Client: The target is antibiotic biosynthesis monooxygenase from Pseudomonadota.

Target sequence: MTELTNIAFIRALPGKSLELGRELCALVTPTREEEGCIGYEVHQSGDDPDIWFLYENWRSAEDMEAHFDTPHFAAFSERAEMLVEGELTLHRFMRYSDVKVIEARGCAA

Starting nanobody, numbered sequentially along the chain: QVQLQESGGGLVQAGGSLRLSCAASGSSRSPPKMTWYRQAPGKQREWVATMMYFGIKRYASSVEGRFTLSRDNAKNTVYLQMNSLKPEDTAVYYCNLQRGSDDYWGQGTQVTVSS

This is the structural model for those sequences.
């Protein structure tokens, strides 16, 4: 299995950004508790407060797929359906920098 | 009650294309999660692709890069564009809608890919 970095960009509907942010933050703790979640971070754009950025690290692609089947993702999806403009932008990456150096510096659990 | 209607199946030569449609009726909301399955004679039903909330699209490895999901929320319809079809893609294609604990299935549409 190969570790996966997932990048998500989400745009809030006009006037809905704070509510979207609250729903995204509520997703953080249960997502970090998933066995396959290495990291999960929510960011608001400094240039456009309606744009949100998620930086996610998963143990494997299969573990990221399992995230989409969780009850907390389903609950978020139902609540956020009317808060999001259009579709999410998702990009998948594999870390290319020296993984041994990063792991030796305490990135491991 | 939600009803699903598949269409767009047919006979096509290998390397050809088809576009399947799954239209949902009996609900005022866009379908939150629509899944395509397929079943060839004598085989178990196989997951093909899923359209999720916010346009998240997931594909089985056997079809990724060849099949593309899209949707039209005004029509409550999800599409499966099937390109570079192979004889192995021959099956009855079913669409499935999950909404909470409810699970709805269409009748299926036959796709036949000749070599």
């Amino acid at each position: 299995m190969t570790e996966l970095t997932n990048i998500a960009f989400i745009r809030a509907l006009p006037g809905k950004s704070l509510e979207l942010g609250r729903e995204l933050c509520a997703l953080v703790t249960p997502t970090r508790e998933e066995e396959g979640c290495i990291g999960y971070e929510v960011h608001q754009s400094g240039d456009d407060p309606d744009i949100w950025f998620l930086y996610e690290n998963w143990r494997s692609a299969e573990d990221m797929e399992a995230h989409f089947d969780t009850p907390h993702f389903a609950a978020f999806s139902e609540r956020a359906e009317m808060l999001v403009e259009g579709e999410l932008t998702l990009h998948r990456f594999m870390r290319y920098s020296d993984v041994k150096v990063i792991e030796a510096r305490g990135c491991a659990a | 009650q939600v009803q699903l209607q598949e269409s767009g199946g047919g006979l096509v030569q290998a390397g050809g294309s088809l576009r399947l449609s799954c239209a949902a009726s009996g609900s005022s909301r866009s379908p939150p999660k629509m899944t395509w399955y397929r079943q060839a004679p004598g085989k178990q039903r196989e997951w093909v692709a899923t359209m999720m909330y916010f346009g998240i699209k997931r594909y089985a490895s056997s079809v990724e890069g060849r099949f593309t999901l899209s949707r039209d929320n005004a029509k409550n319809t999800v599409y499966l564009q099937m390109n570079s079809l192979k004889p192995e893609d021959t099956a009855v294609y079913y669409c499935n809608l999950q909404r909470g604990s409810d699970d709805y299935w269409g009748q299926g549409t036959q796709v036949t890919v000749s070599s």

Consultant: Every structure and change in binding discussed here is a prediction, with no measurement behind it.

Client: How does the nanobody fare with Gly55→Arg and Ile56→Phe in CDR2?

Consultant: It underperforms its parent, the starting design, in silico. Ile56 rests against the target's Phe68, Phe73 and Leu90, while Gly55 just grazes target Glu87. The variant has no reliable placement on the target. Both mutations add bulk, so crowding is plausible, but either could be responsible.

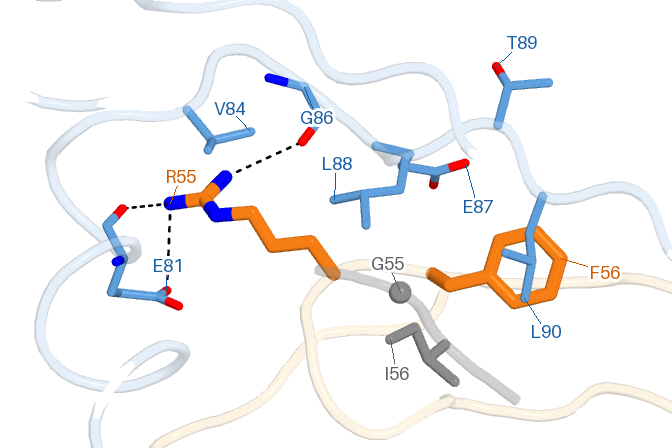
Gly55→Arg and Ile56→Phe near target Glu87, Leu88 and Leu90, with old side chains gray, new ones orange and target residues blue. Here and below, any dashes link polar atoms that lie close in one sampled model; a bond that most other predictions lack is treated as absent in the text.

Client: What about Arg29→Lys in CDR1, with Tyr53→Phe and Phe54→Trp in CDR2?

Consultant: This variant underperforms by a wide margin in silico. In the parent, Arg29 brushes target Glu81, and Tyr53 lies along the target's helical Ser77, Glu78 and Glu81. Phe54 nestles among target Phe76, Ser77, Ala80, Glu81, Val84 and Leu88, with a backbone-to-backbone hydrogen bond to Leu88. Tryptophan may be too large there, though no dependable structure emerges to show it.

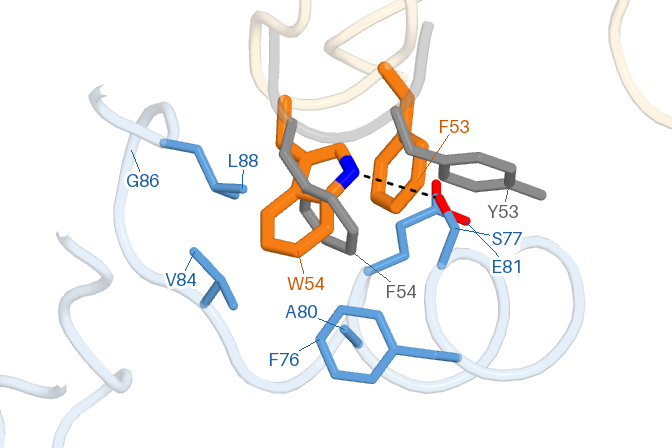
Phe54→Trp and Tyr53→Phe beside target Phe76, Ser77, Glu81 and Leu88.

Client: And Arg29→Glu, Tyr53→Met and Ile56→Arg?

Consultant: They underperform badly in silico, leaving the binding mode unresolved. Arginine brings a charge to the hydrophobic patch that Ile56 covers, and Glu29 could repel target Glu81. Tyr53's ring also disappears from the target helix. Any of these might contribute.

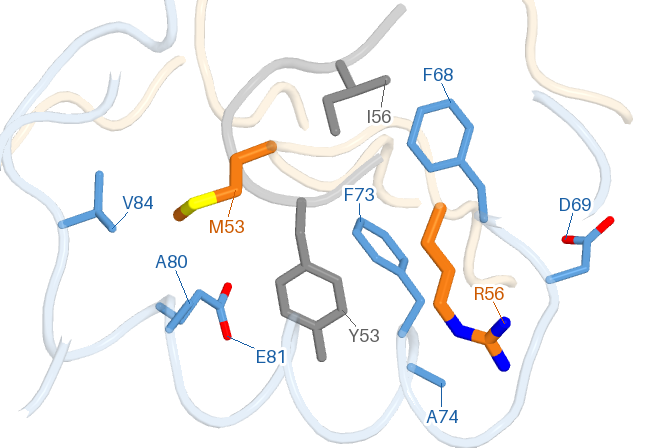
Tyr53→Met and Ile56→Arg with target Phe68, Phe73 and Glu81.

Client: What happens with Phe54→Leu, Ile56→Pro and Arg58→Glu?

Consultant: In silico, the variant greatly underperforms. The parent's Arg58, in CDR2, forms salt bridges with target Glu65 and Asp69, hydrogen-bonds to the Glu65 backbone and leans on Phe68. Glutamate would probably be repelled there, and proline could distort the loop. The new contacts are uncertain, and Leu54 cannot be judged separately.

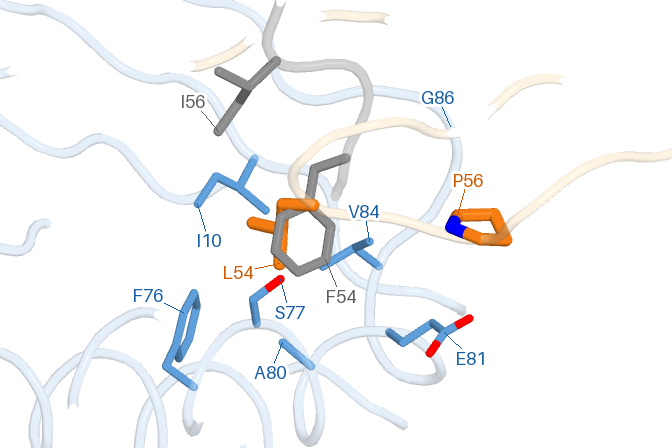
Phe54→Leu and Ile56→Pro with target Phe76, Ala80 and Val84.

Client: How about Ser30→Gly in CDR1 and Met52→Trp in CDR2?

Consultant: This pair outperforms in silico, and the variant becomes the parent. Trp52 keeps methionine's contact with target Phe68 and adds a hydrogen bond to target Asp69. An indole suits that spot, offering both an aromatic face and an NH donor. Position 30 makes no consistent contact before or after, so tryptophan is the likelier contributor, though its effect is not isolated.

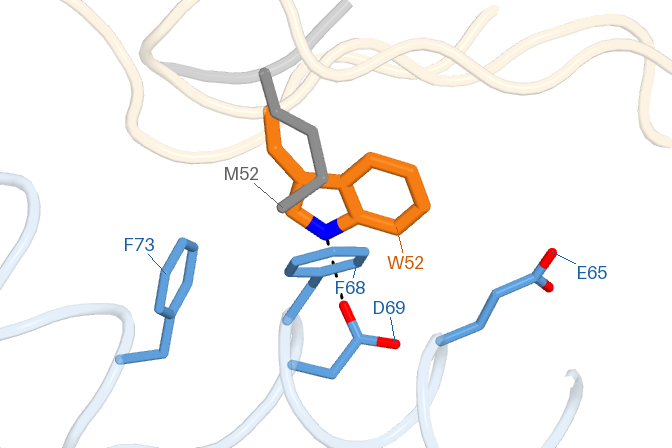
Met52→Trp beside target Glu65, Phe68, Asp69 and Phe73.

Client: What do Lys33→Met in CDR1 and Lys57→Ser in CDR2 do to that parent?

Consultant: They make it underperform severely in silico, with no trustworthy pose. Methionine cannot keep Lys33's salt bridge to target Asp69, whereas Lys57 only skims target Glu87. Removing two positive charges facing an acidic surface is a likely cause.

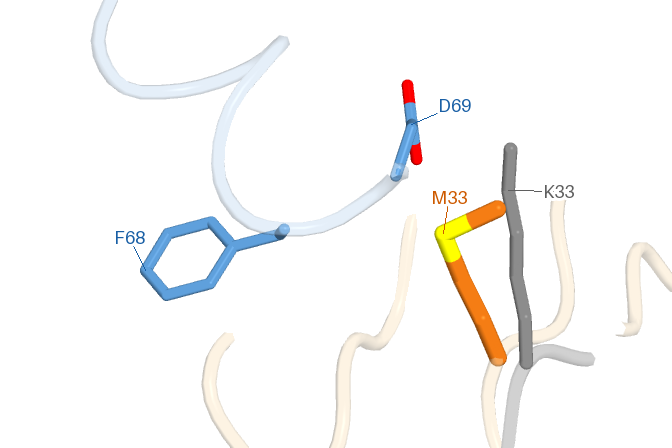
Lys33→Met near target Phe68 and Asp69.

Client: And Tyr53→Arg with Phe54→Ser?

Consultant: The variant heavily underperforms in silico and cannot be placed with confidence. The parent's Tyr53 touches target Ser77 and Glu81, while Phe54 fills the space between that helix and target Leu88. Small, polar serine probably leaves this largely hydrophobic space unfilled, but arginine's share is unknown.

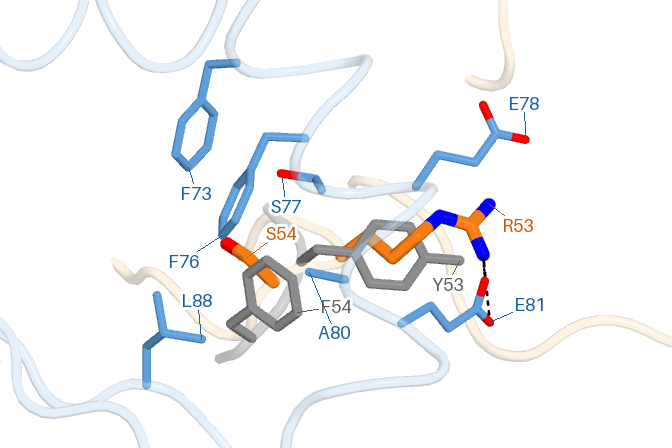
Phe54→Ser and Tyr53→Arg with target Phe76, Ser77, Glu81 and Leu88.

Client: What about Ser28→Thr in CDR1, with Tyr53→Arg and Phe54→Leu?

Consultant: Together they outperform the parent in silico, and all three carry forward. Arg53 retains contact with target Ser77 and Glu81, reaches Glu78 and adds a salt bridge to Glu81. Leu54 gives up target Phe76 and Val84 but holds Ser77, Ala80, Glu81 and Leu88, including the backbone hydrogen bond. Position 28 has no stable contact either way. Since Arg53 also appears in the previous variant, the contrast suggests that position 54 needs hydrophobic bulk.

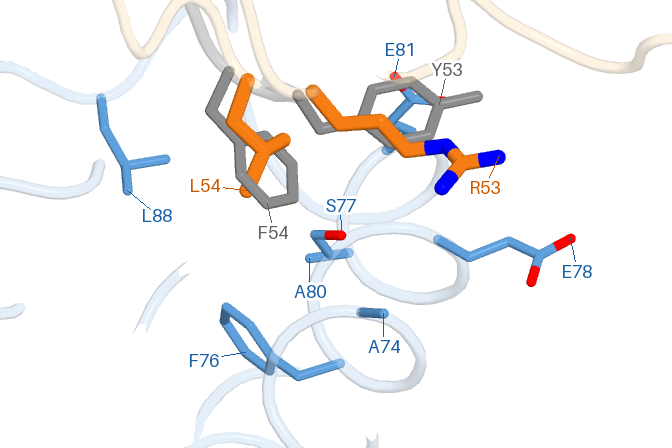
Phe54→Leu and Tyr53→Arg with target Ser77, Glu78, Glu81 and Leu88.

Client: How do Leu54→Val, Gly55→Leu and Arg58→Lys compare?

Consultant: They underperform sharply in silico, without a settled binding mode. In this parent, Arg58 lies against target Glu65 and forms a salt bridge with it, close to the like-charged target Arg92. Lysine preserves that charge, so I suspect valine's shorter reach toward the helix, or lost flexibility at Gly55, beside target Glu87.

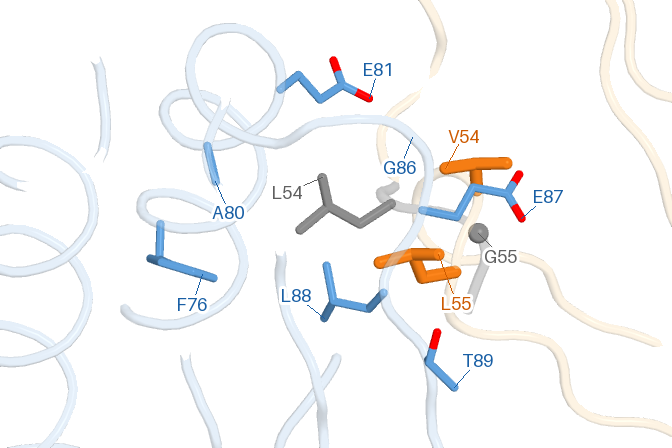
Leu54→Val and Gly55→Leu, overlaid on the parent's pose, near target Ala80, Glu87 and Leu88.

Client: And Lys33→Glu with Gly55→Leu?

Consultant: In silico this underperforms by a long way, and its contacts are unresolved. The salt bridge from Lys33 to target Asp69 would give way to two neighboring acids. That fits the Lys33→Met variant, but Gly55→Leu also occurs in the preceding loss, so the blame cannot be assigned.

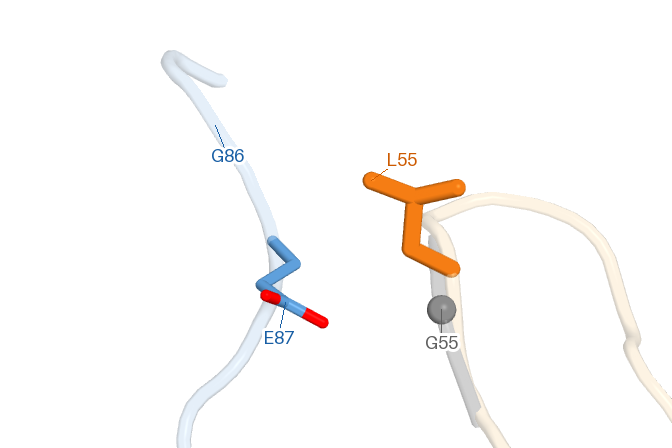
Gly55→Leu beside target Gly86 and Glu87.

Client: What comes of Leu54→Val, Ile56→Leu and Arg58→Gly?

Consultant: A variant that strongly underperforms in silico, with no credible placement. Glycine removes the side chain that pairs with target Glu65. The other mutations stay hydrophobic but move the branch points, which may spoil the fit against the target's helices, Leu88 and Leu90.

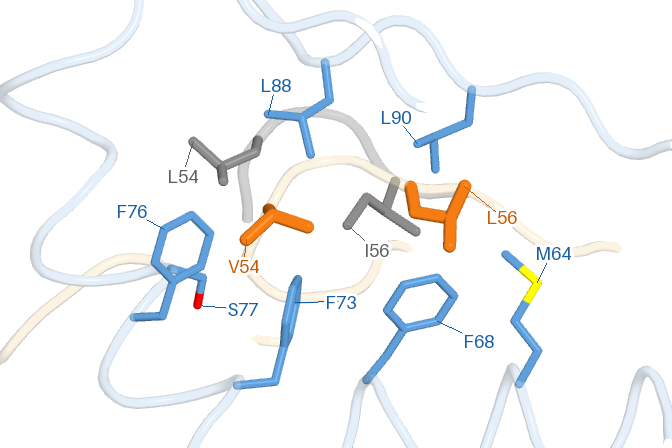
Leu54→Val and Ile56→Leu, superimposed on the parent's pose, with target Phe68, Phe73, Leu88 and Leu90.

Client: What about Leu54→Tyr, Lys57→Asn and Arg58→Met?

Consultant: These greatly underperform in silico. The binder loses positive charges near target Glu87 and Glu65, and tyrosine brings a larger, hydroxyl-tipped side chain to leucine's place by target Ala80 and Leu88. Both explanations are inferences, since the variant's pose is uncertain.

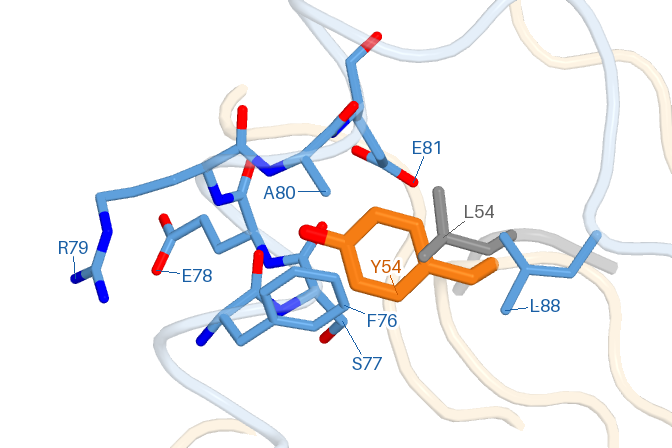
Leu54→Tyr, placed in the parent's pose, among target Phe76, Ser77, Ala80 and Leu88.

Client: And Ile56→Thr plus Arg58→Ser?

Consultant: The pair underperforms markedly in silico and yields no convincing complex. Threonine branches like isoleucine but is smaller and polar, probably a poor match for target Phe68, Phe73 and Leu90. Serine cannot replace the salt bridge to target Glu65.

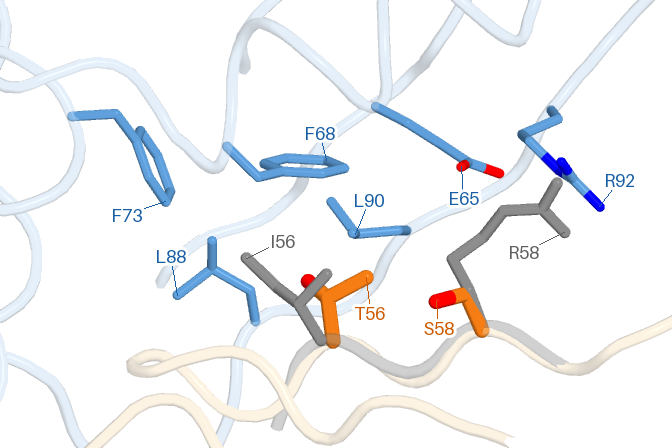
Ile56→Thr and Arg58→Ser, overlaid on the parent's pose, with target Glu65, Phe68, Phe73 and Leu90.

Client: How does Pro31→Asp in CDR1 fare alongside Arg29→Gln and Arg58→Pro?

Consultant: The combination underperforms badly in silico, and its position on the target is unclear. Neither Arg29 nor Pro31 consistently touches the target in this parent. Suspicion therefore falls on Pro58, which forfeits the pairing with target Glu65 and constrains the backbone, although CDR1 could also change shape.

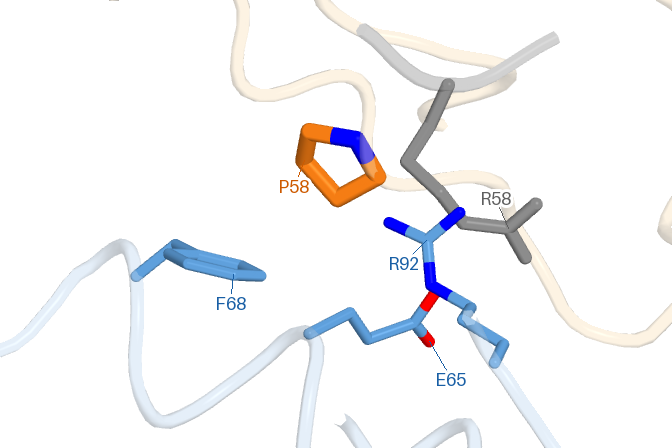
Arg58→Pro near target Glu65, Phe68 and Arg92.

Client: What about Gly30→Lys, Leu54→Phe and Arg58→His?

Consultant: This variant underperforms in silico. Lys30 rests on target Glu81, which glycine only brushes, and Phe54 adds target Val84 to leucine's contacts. However, His58 meets target Glu65 with a hydrogen bond in place of a salt bridge, and the binder's Arg53 loses contact with target Glu78. Those losses may outweigh the extra packing.

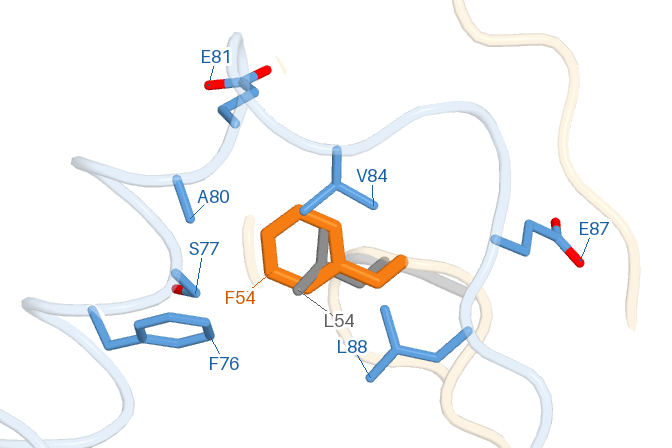
Leu54→Phe among target Ser77, Ala80, Val84 and Leu88.

Client: And Pro31→Thr with Leu54→Val?

Consultant: It underperforms by a large margin in silico. Val54 keeps target Ser77, Ala80 and Leu88, with the backbone hydrogen bond, but loses Glu81. That glutamate gains a salt bridge to the binder's framework Arg71, which is evidently not enough. Position 31 has no regular contact in either form. Every Val54 variant fares poorly, suggesting that valine is too short, though losing the proline may matter too.

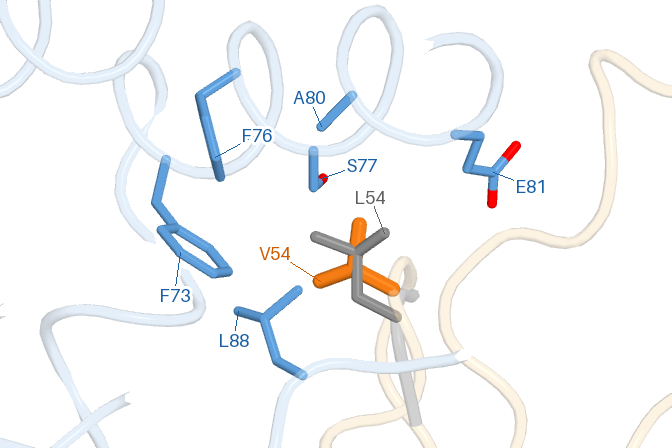
Leu54→Val with target Ser77, Ala80, Glu81 and Leu88.

Client: What happens with Arg29→His and Ile56→Trp?

Consultant: In silico they underperform severely, giving no reliable arrangement. Arg29 has no lasting contact to lose, so the simpler inference is that tryptophan cannot fit where isoleucine meets target Phe68, Phe73 and Leu90.

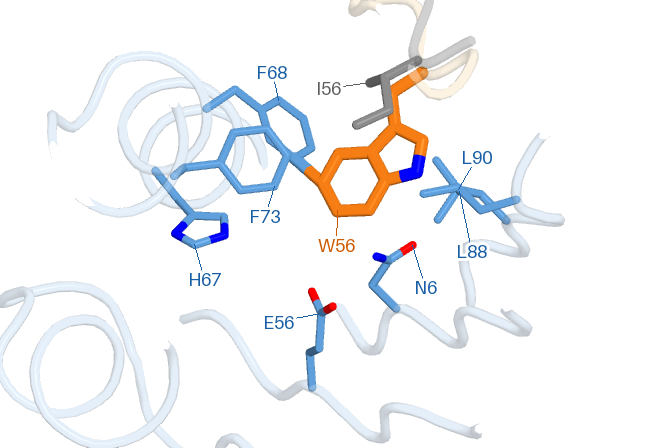
Ile56→Trp among target Phe68, Phe73, Leu88 and Leu90.

Client: How about Arg29→Lys and Gly30→Ser?

Consultant: The variant outperforms its parent in silico, and both mutations are kept. Ser30 hydrogen-bonds to target Glu81, which glycine merely grazes, and Lys29 makes a faint new contact with target Glu78. The binder's Arg71 also gains a salt bridge to Glu81. Ser30 has no such hydrogen bond in the starting design, so its value probably depends on the surrounding mutations.

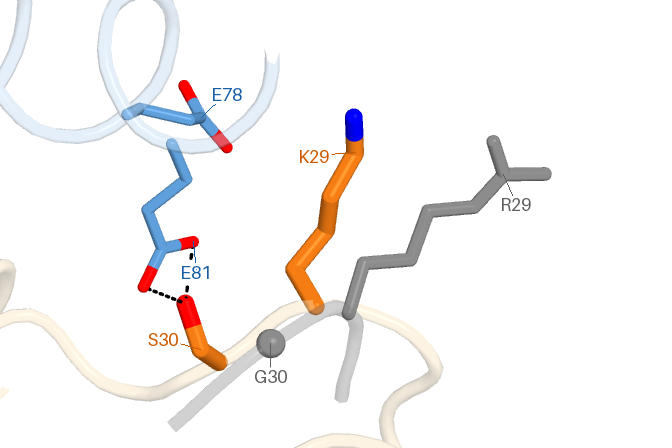
Arg29→Lys and Gly30→Ser near target Glu78 and Glu81.

Client: Which design is best overall?

Consultant: That latest variant, which far outperforms the start in silico and has a confidently predicted interface. It carries Ser28→Thr, Arg29→Lys, Met52→Trp, Tyr53→Arg and Phe54→Leu, with position 30 back to serine.

Its sequence is: QVQLQESGGGLVQAGGSLRLSCAASGSTKSPPKMTWYRQAPGKQREWVATMWRLGIKRYASSVEGRFTLSRDNAKNTVYLQMNSLKPEDTAVYYCNLQRGSDDYWGQGTQVTVSS

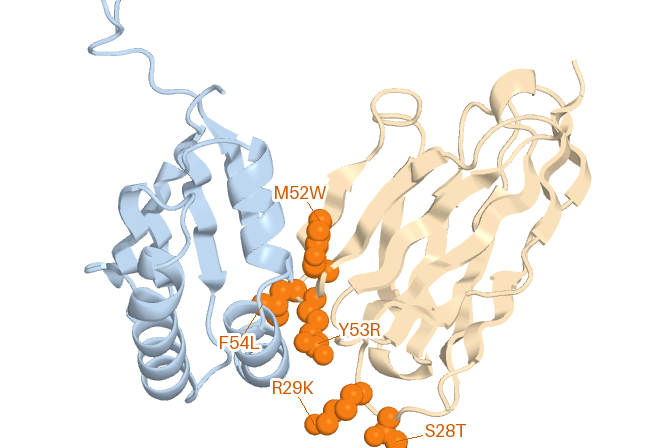
The whole final complex, with the target pale blue, the binder pale orange and side chains that differ from the start as orange spheres.

Client: So what does this target want from a binder?

Consultant: The predictions favor a closely fitted hydrophobic center in CDR2, surrounded by positive charges and hydrogen-bond donors. Ile56 covers target Phe68, Phe73, Leu88 and Leu90. Leu54 sits between the helix bearing target Ala80 and the loop at Leu88, bonding to that loop's backbone, and phenylalanine also fits there. Trp52 combines contact with target Phe68 and a hydrogen bond to Asp69.

Around them, the final model pairs Lys33 with target Asp69, Lys57 with target Glu87, Arg58 with target Glu65, and both Arg71 and Ser30 with target Glu81. Arg53 lies along the target helix, now hydrogen-bonding to Ser77 and the Ala74 backbone without its earlier salt bridge.

The predictions disfavor removing or reversing the positive charges at binder positions 33, 57 and 58, enlarging Gly55, replacing Ile56, or putting serine, valine, tyrosine or tryptophan at 54. Every variant combines mutations, so these preferences are inferred from patterns across them. The favored design keeps medium-sized hydrophobic side chains at 54 and 56, an aromatic donor at 52, and basic residues facing the target's acidic rim.